Interviewer: The target is a type II toxin-antitoxin system HicA family toxin from Spirochaetes bacterium GWB1_66_5.

Target sequence: MSPISRDAIESSLRKKGFRQDDRDHRFYYFFYQNRRSSIRTKISTGTHYKDYSDKLLKSMKTQLHMPSTKDLKDFLICTKSEEEYINILQNDGIIT

Starting binder: SEEEDLLRQLRASMEVMNELLNEYADLKEEDSEESRQAAARIADRLLDMARTVERRGRRLARINPEAARRFFRGVQYIRGSL

The predicted pose of the binder on its target:
Amino acid sequence: MSPISRDAIESSLRKKGFRQDDRDHRFYYFFYQNRRSSIRTKISTGTHYKDYSDKLLKSMKTQLHMPSTKDLKDFLICTKSEEEYINILQNDGIIT
Amino acid sequence: SEEEDLLRQLRASMEVMNELLNEYADLKEEDSEESRQAAARIADRLLDMARTVERRGRRLARINPEAARRFFRGVQYIRGSL
Repeated sequence: MSPISRDAIESSLRKKGFRQDDRDHRFYYFFYQNRRSSIRTKISTGTHYKDYSDKLLKSMKTQLHMPSTKDLKDFLICTKSEEEYINILQNDGIIT
Repeated sequence: SEEEDLLRQLRASMEVMNELLNEYADLKEEDSEESRQAAARIADRLLDMARTVERRGRRLARINPEAARRFFRGVQYIRGSL
């Protein structure tokens, strides 16, 4: 399993409609139609969290409501689009 | 209307359940007895809420089955994450 760097994750999230929370910079919230959704992920900090392991990716997959870790990785490496993510959330009643 | 009330209630419930699932996922990253017990309590709350959402979803399905299917899928995802 190839880990994904924390910096790459944060960069991808910013490109995909996530915004870092102003009050606690560990959190990224998904915004849809200029409204903050209940979808968020917590980015682990500190030097031992430079690369995300499978355990951390499983937690992020759950927080981002992804069907699988593979779907999450495809999203983070930009092969799965923000539009595809919006459809997943709509189909599961998370956003309208 | 009954449909509007059910949609409002289901959307609010999914928001709360998603917030709880976020906490559950955070706790599962920790390796302590205390965090395991806290995660288990949240999982129990999520299962109770899932039953309520499923019950209301069945009522919605009689009026708007497409919308109900989306909530059922969301609850099934949450159950599968526990």

Designer: All structures and binding outcomes here are computer predictions, not measurements.

Interviewer: Describe the change in predicted affinity resulting from the binder replacement A25N.

Designer: Predicted affinity falls sharply. A25, on the first helix, nestles against target T62 and Q63 while its backbone hydrogen-bonds to S59. With asparagine, no reliable complex emerges, perhaps because a polar amide is hard to bury there. The starting design remains the incumbent, our best so far.

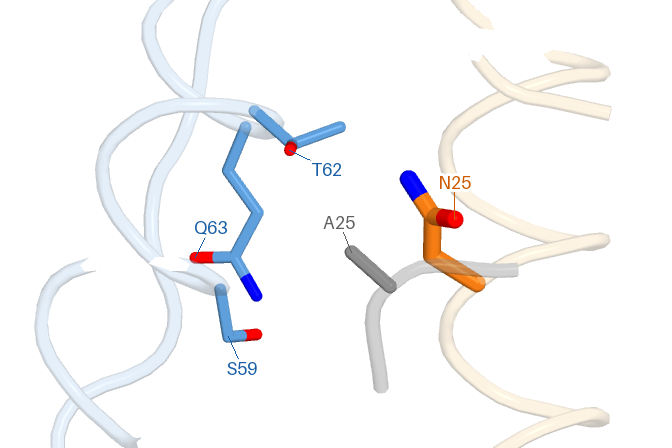
A25N beside target S59, T62 and Q63, with the old side chain gray, the new one orange and target residues blue. These views use one predicted model apiece and draw its polar contacts as dashes; the description keeps to bonds found in a majority of the models.

Interviewer: Is N22D with G74R a gain or a loss for binding?

Designer: Seemingly a heavy loss. Binder N22 lies against target R40 and makes a backbone hydrogen bond to Q63, while G74, on the third helix, only grazes target H65 and D92. The variant has no dependable placement, so I cannot divide the blame. We keep neither replacement.

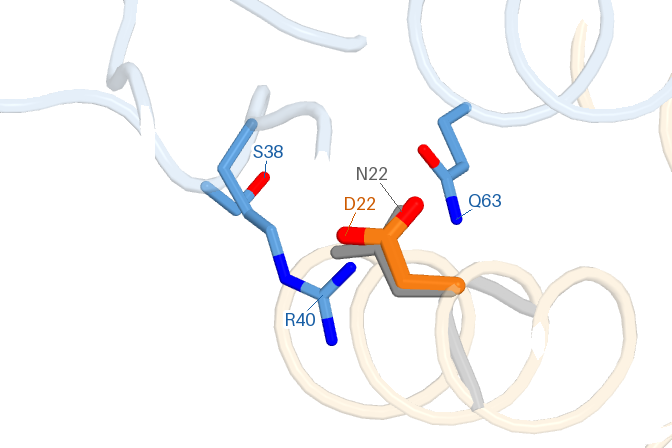
N22D, overlaid on the incumbent's pose, with target S38, R40 and Q63.

Interviewer: Does R11E with R70F cost us anything?

Designer: Yes, much predicted binding is lost. The binder's R11 rests on target T96, and its R70 on target N91. Reversing one charge and swapping the other for an aromatic ring leaves the binding mode uncertain. Either could be responsible, and both are dropped.

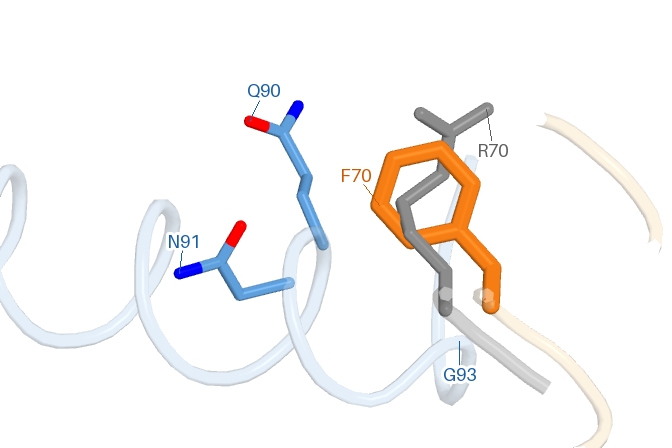
R70F near target Q90, N91 and G93.

Interviewer: How does predicted affinity change with G74N?

Designer: It falls steeply, and the incumbent stays. Glycine has no side chain to fit beside target H65 and D92, whereas asparagine needs room and hydrogen-bond partners. Crowding is plausible, though the variant's placement is too uncertain to show it.

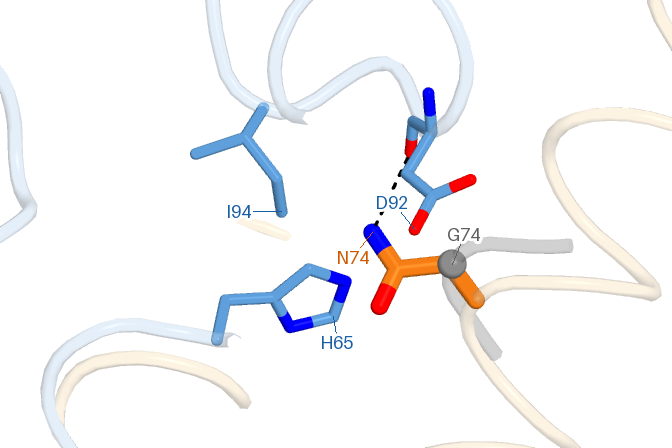
G74N near target H65, D92 and I94.

Interviewer: Would you call R11I with R70K a gain or a loss?

Designer: Seemingly a wash. Isoleucine takes over the contact with target T96, and lysine the one with N91. That suggests neither contact strictly needs arginine, but with no advantage we keep the incumbent.

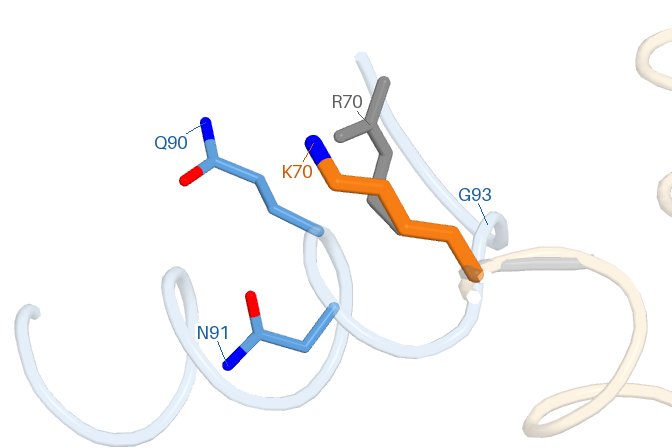
R70K near target Q90, N91 and G93.

Interviewer: Does S81D cost any binding?

Designer: Yes, a great deal in the prediction, so serine stays. S81, at the end of the binder's third helix, only brushes target T62. Aspartate adds a negative charge and yields no credible complex. So faint an original contact does not explain the loss.

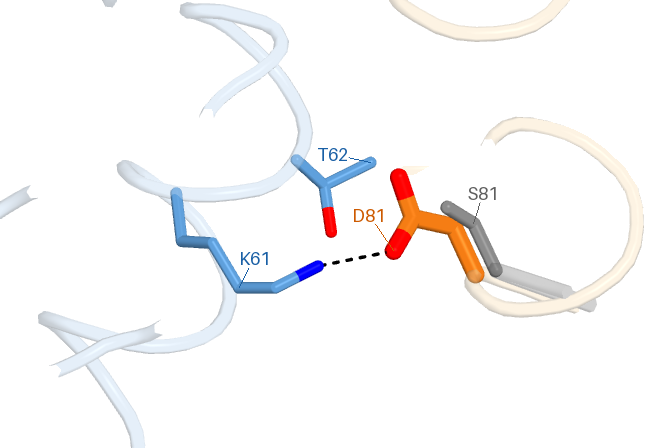
S81D near target K61 and T62.

Interviewer: Describe the predicted effect of E29Q.

Designer: Predicted affinity rises, making this the incumbent. Like the glutamate, glutamine on the first helix lies against target L56 and S59 and hydrogen-bonds to S59, although a backbone bond to K55 is absent. No new contact explains the gain; a neutral amide may simply be easier to shield from water.

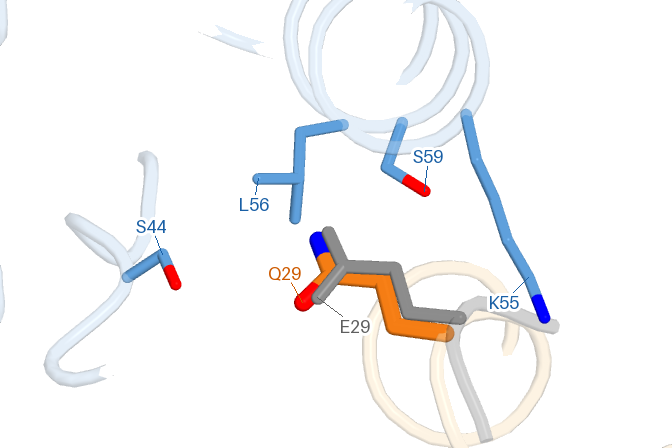
E29Q with target S44, K55, L56 and S59.

Interviewer: Is N22D with Y77R a gain or a loss?

Designer: Apparently a large loss, and we discard both. In the incumbent, N22 hydrogen-bonds to target S38 and Q63. Y77, on the third helix, leans on target H65 and M66 and bonds to the backbones of K61 and M66. Changing both networks leaves no trustworthy arrangement to inspect.

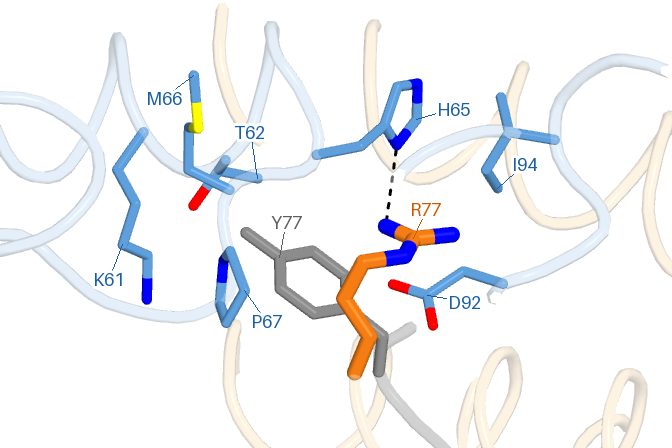
Y77R with target K61, T62, H65, M66, P67, D92 and I94.

Interviewer: Is there a cost to L21Y with R70Q?

Designer: Yes, predicted binding drops severely. Binder L21 sits against target T62, and R70 against N91. Tyrosine may be too bulky, or glutamine a poor substitute for a long basic side chain. No convincing complex forms to settle it, and neither is kept.

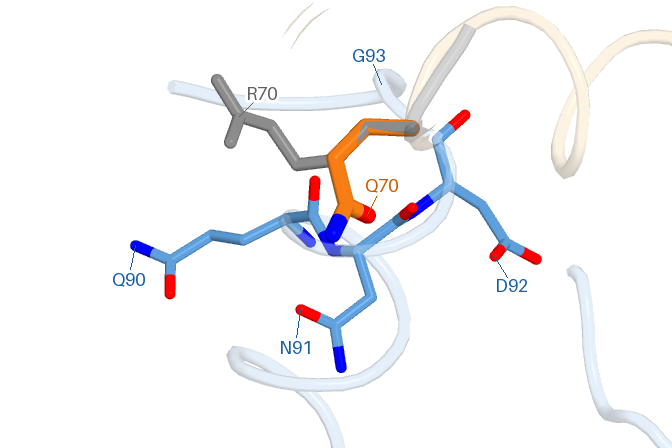
R70Q, overlaid on the incumbent's pose, with target Q90, N91, D92 and G93.

Interviewer: What happens to predicted affinity with N18Q and F71Y?

Designer: It rises, and both join the incumbent. Binder N18 hydrogen-bonds to target S38; the longer glutamine instead lies along S38 and I39 and reaches the backbone of Q63 with a hydrogen bond. Tyrosine at 71 covers target G93 as phenylalanine does. Binder Q29 loses its bond to S59. The extra reach at 18 is an appealing explanation, but this trial cannot separate the two.

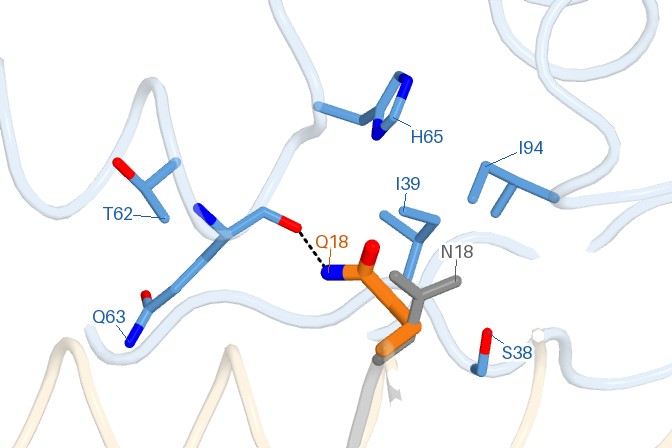
N18Q with target S38, I39, T62, Q63, H65 and I94.

Interviewer: Gain or loss for K28D with G74K?

Designer: Seemingly a loss, so both go. Position 28 only skims target K55 either way, with aspartate also brushing K58. Lysine at 74 bonds to target H65 and touches I94, but binder R11 leaves target T96, and binder Q29 loses contacts with K55 and S59. The binder may shift to accommodate lysine, though K28D could contribute.

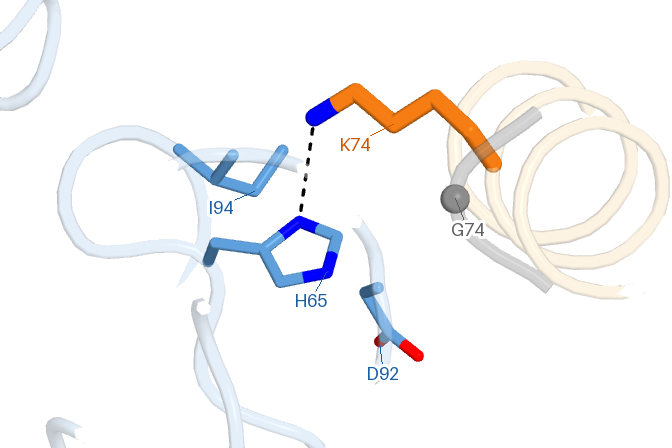
G74K near target H65, D92 and I94.

Interviewer: Does G74T cost us anything?

Designer: Yes, a large amount of predicted binding. Threonine adds a hydrogen bond to the backbone of target D92, yet binder Y71 leaves G93 and binder Q29 leaves K55. Every side chain tried at 74 comes with a loss, suggesting that glycine lets the helix approach closely. We retain it.

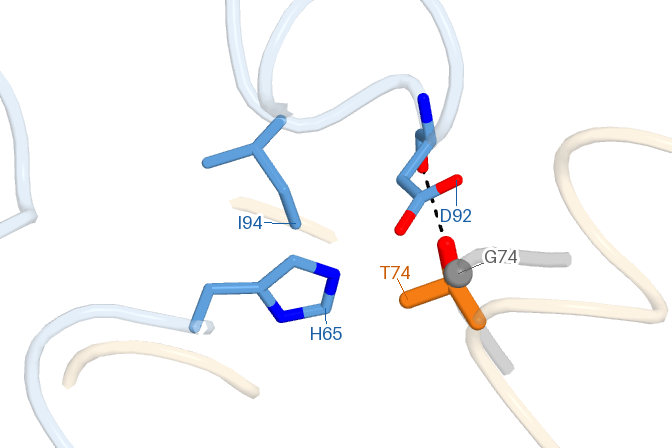
G74T near target H65, D92 and I94.

Interviewer: Describe the change in predicted affinity from D26N.

Designer: It falls a long way. D26, on the binder's first helix, forms a salt bridge with target R40, touches K42 and hydrogen-bonds to Q63. Asparagine keeps only the Q63 bond, and binder R73 also loses target N91. New contacts from binder Q18 and E19 do not compensate. This basic patch appears to want a negative charge, so aspartate stays.

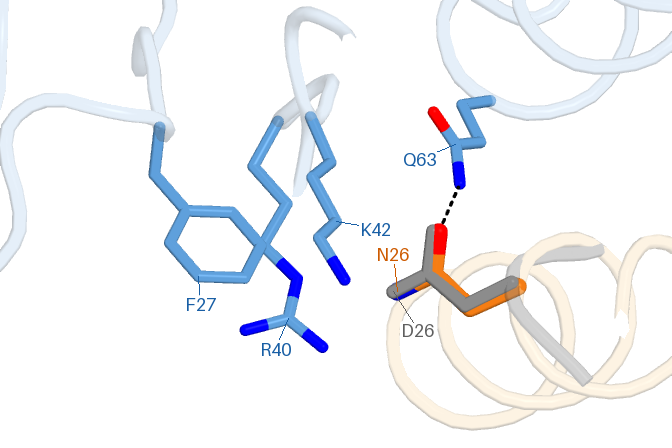
D26N with target F27, R40, K42 and Q63.

Interviewer: Is Y77R alone a gain or a loss?

Designer: A predicted loss, and tyrosine stays. Arginine touches target H65 and P67 and forms a salt bridge with D92, but gives up the backbone bonds to K61 and M66. Those apparently matter more than the new charge pair. The drop is milder than with N22D alongside, hinting that N22D does harm too, although the incumbent has since changed.

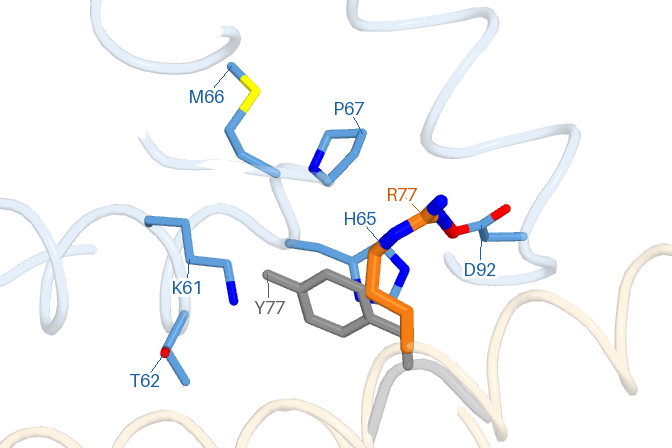
Y77R with target K61, T62, H65, M66, P67 and D92.

Interviewer: Does A25V cost anything in binding?

Designer: No, it gains predicted binding and becomes the incumbent. Alanine here touches target Q63 and makes a backbone bond to S59; valine loses that bond but fits against S59, T62 and Q63 together. Binder Q29 regains its S59 bond and releases K55. Since similarly sized asparagine fares badly, the site probably favors compact, nonpolar filling.

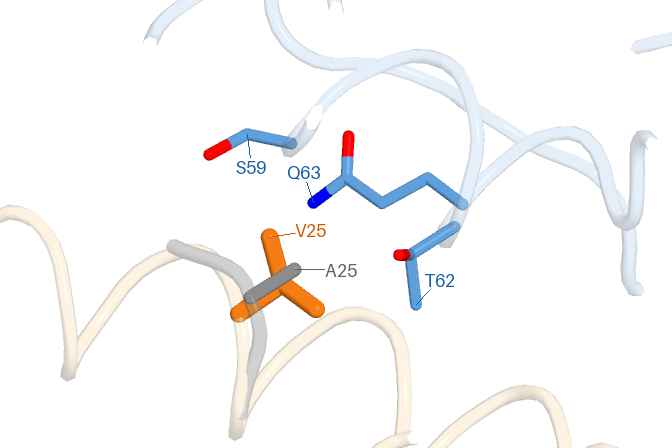
A25V beside target S59, T62 and Q63.

Interviewer: How does predicted affinity respond to Q18I?

Designer: It falls. Isoleucine keeps the contacts with target S38 and I39 and adds I94, but its side chain cannot hydrogen-bond to the Q63 backbone. A salt bridge from binder E23 to target R40 also disappears. Hydrophobic contact seems a poor trade for these polar links, so glutamine stays.

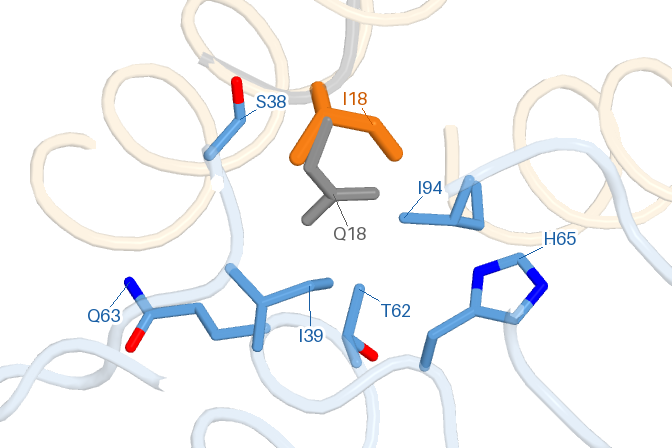
Q18I with target S38, I39, T62, Q63, H65 and I94.

Interviewer: And R11K with D26N, gain or loss?

Designer: Seemingly a loss, so neither is adopted. Lysine preserves the contact with target T96, while asparagine again keeps the Q63 bond but gives up R40 and K42. Given the trial of D26N alone, the missing charge is the likelier cause. This drop is smaller, but both R11K and A25V distinguish the variants, so I cannot say why.

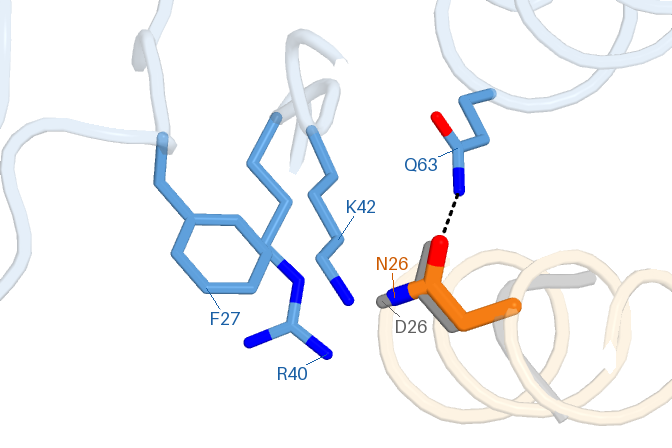
D26N with target F27, R40, K42 and Q63.

Interviewer: Which design is best overall?

Designer: The one carrying N18Q, A25V, E29Q and F71Y. It is predicted to bind far better than the start, with a confidently modelled interface.

Final binder: SEEEDLLRQLRASMEVMQELLNEYVDLKQEDSEESRQAAARIADRLLDMARTVERRGRRLARINPEAARRYFRGVQYIRGSL

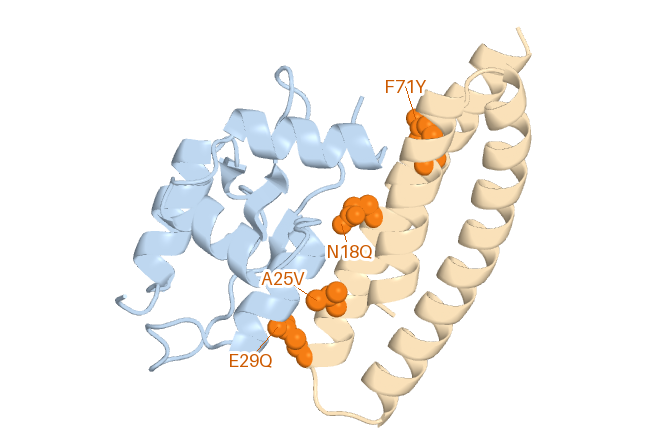
The final complex, with the target pale blue, the binder pale orange and side chains that differ from the start as orange spheres.

Interviewer: What does this target want from a binder?

Designer: The predictions favor an interface carried by the first and third helices. On the first, they favor glutamine at 18 reaching the target's Q63 backbone, compact nonpolar valine at 25 against S59, T62 and Q63, aspartate at 26 facing R40 and K42, and neutral glutamine at 29 beside S59. Binder L21, N22 and E23 support that surface, though none is tested alone.

On the third, the favored design has an aromatic ring at 71 over target G93, arginine at 73 pairing with D92, glycine at 74, and tyrosine at 77 bonding to the K61 and M66 backbones. Positions 11 and 70 tolerate isoleucine and lysine together.

The predictions argue against asparagine at 25, isoleucine at 18, removing the charge at 26, adding a side chain at 74, arginine at 77 and aspartate at 81. A new hydrogen bond or salt bridge seems of little use when it displaces contacts that already hold the binder in place.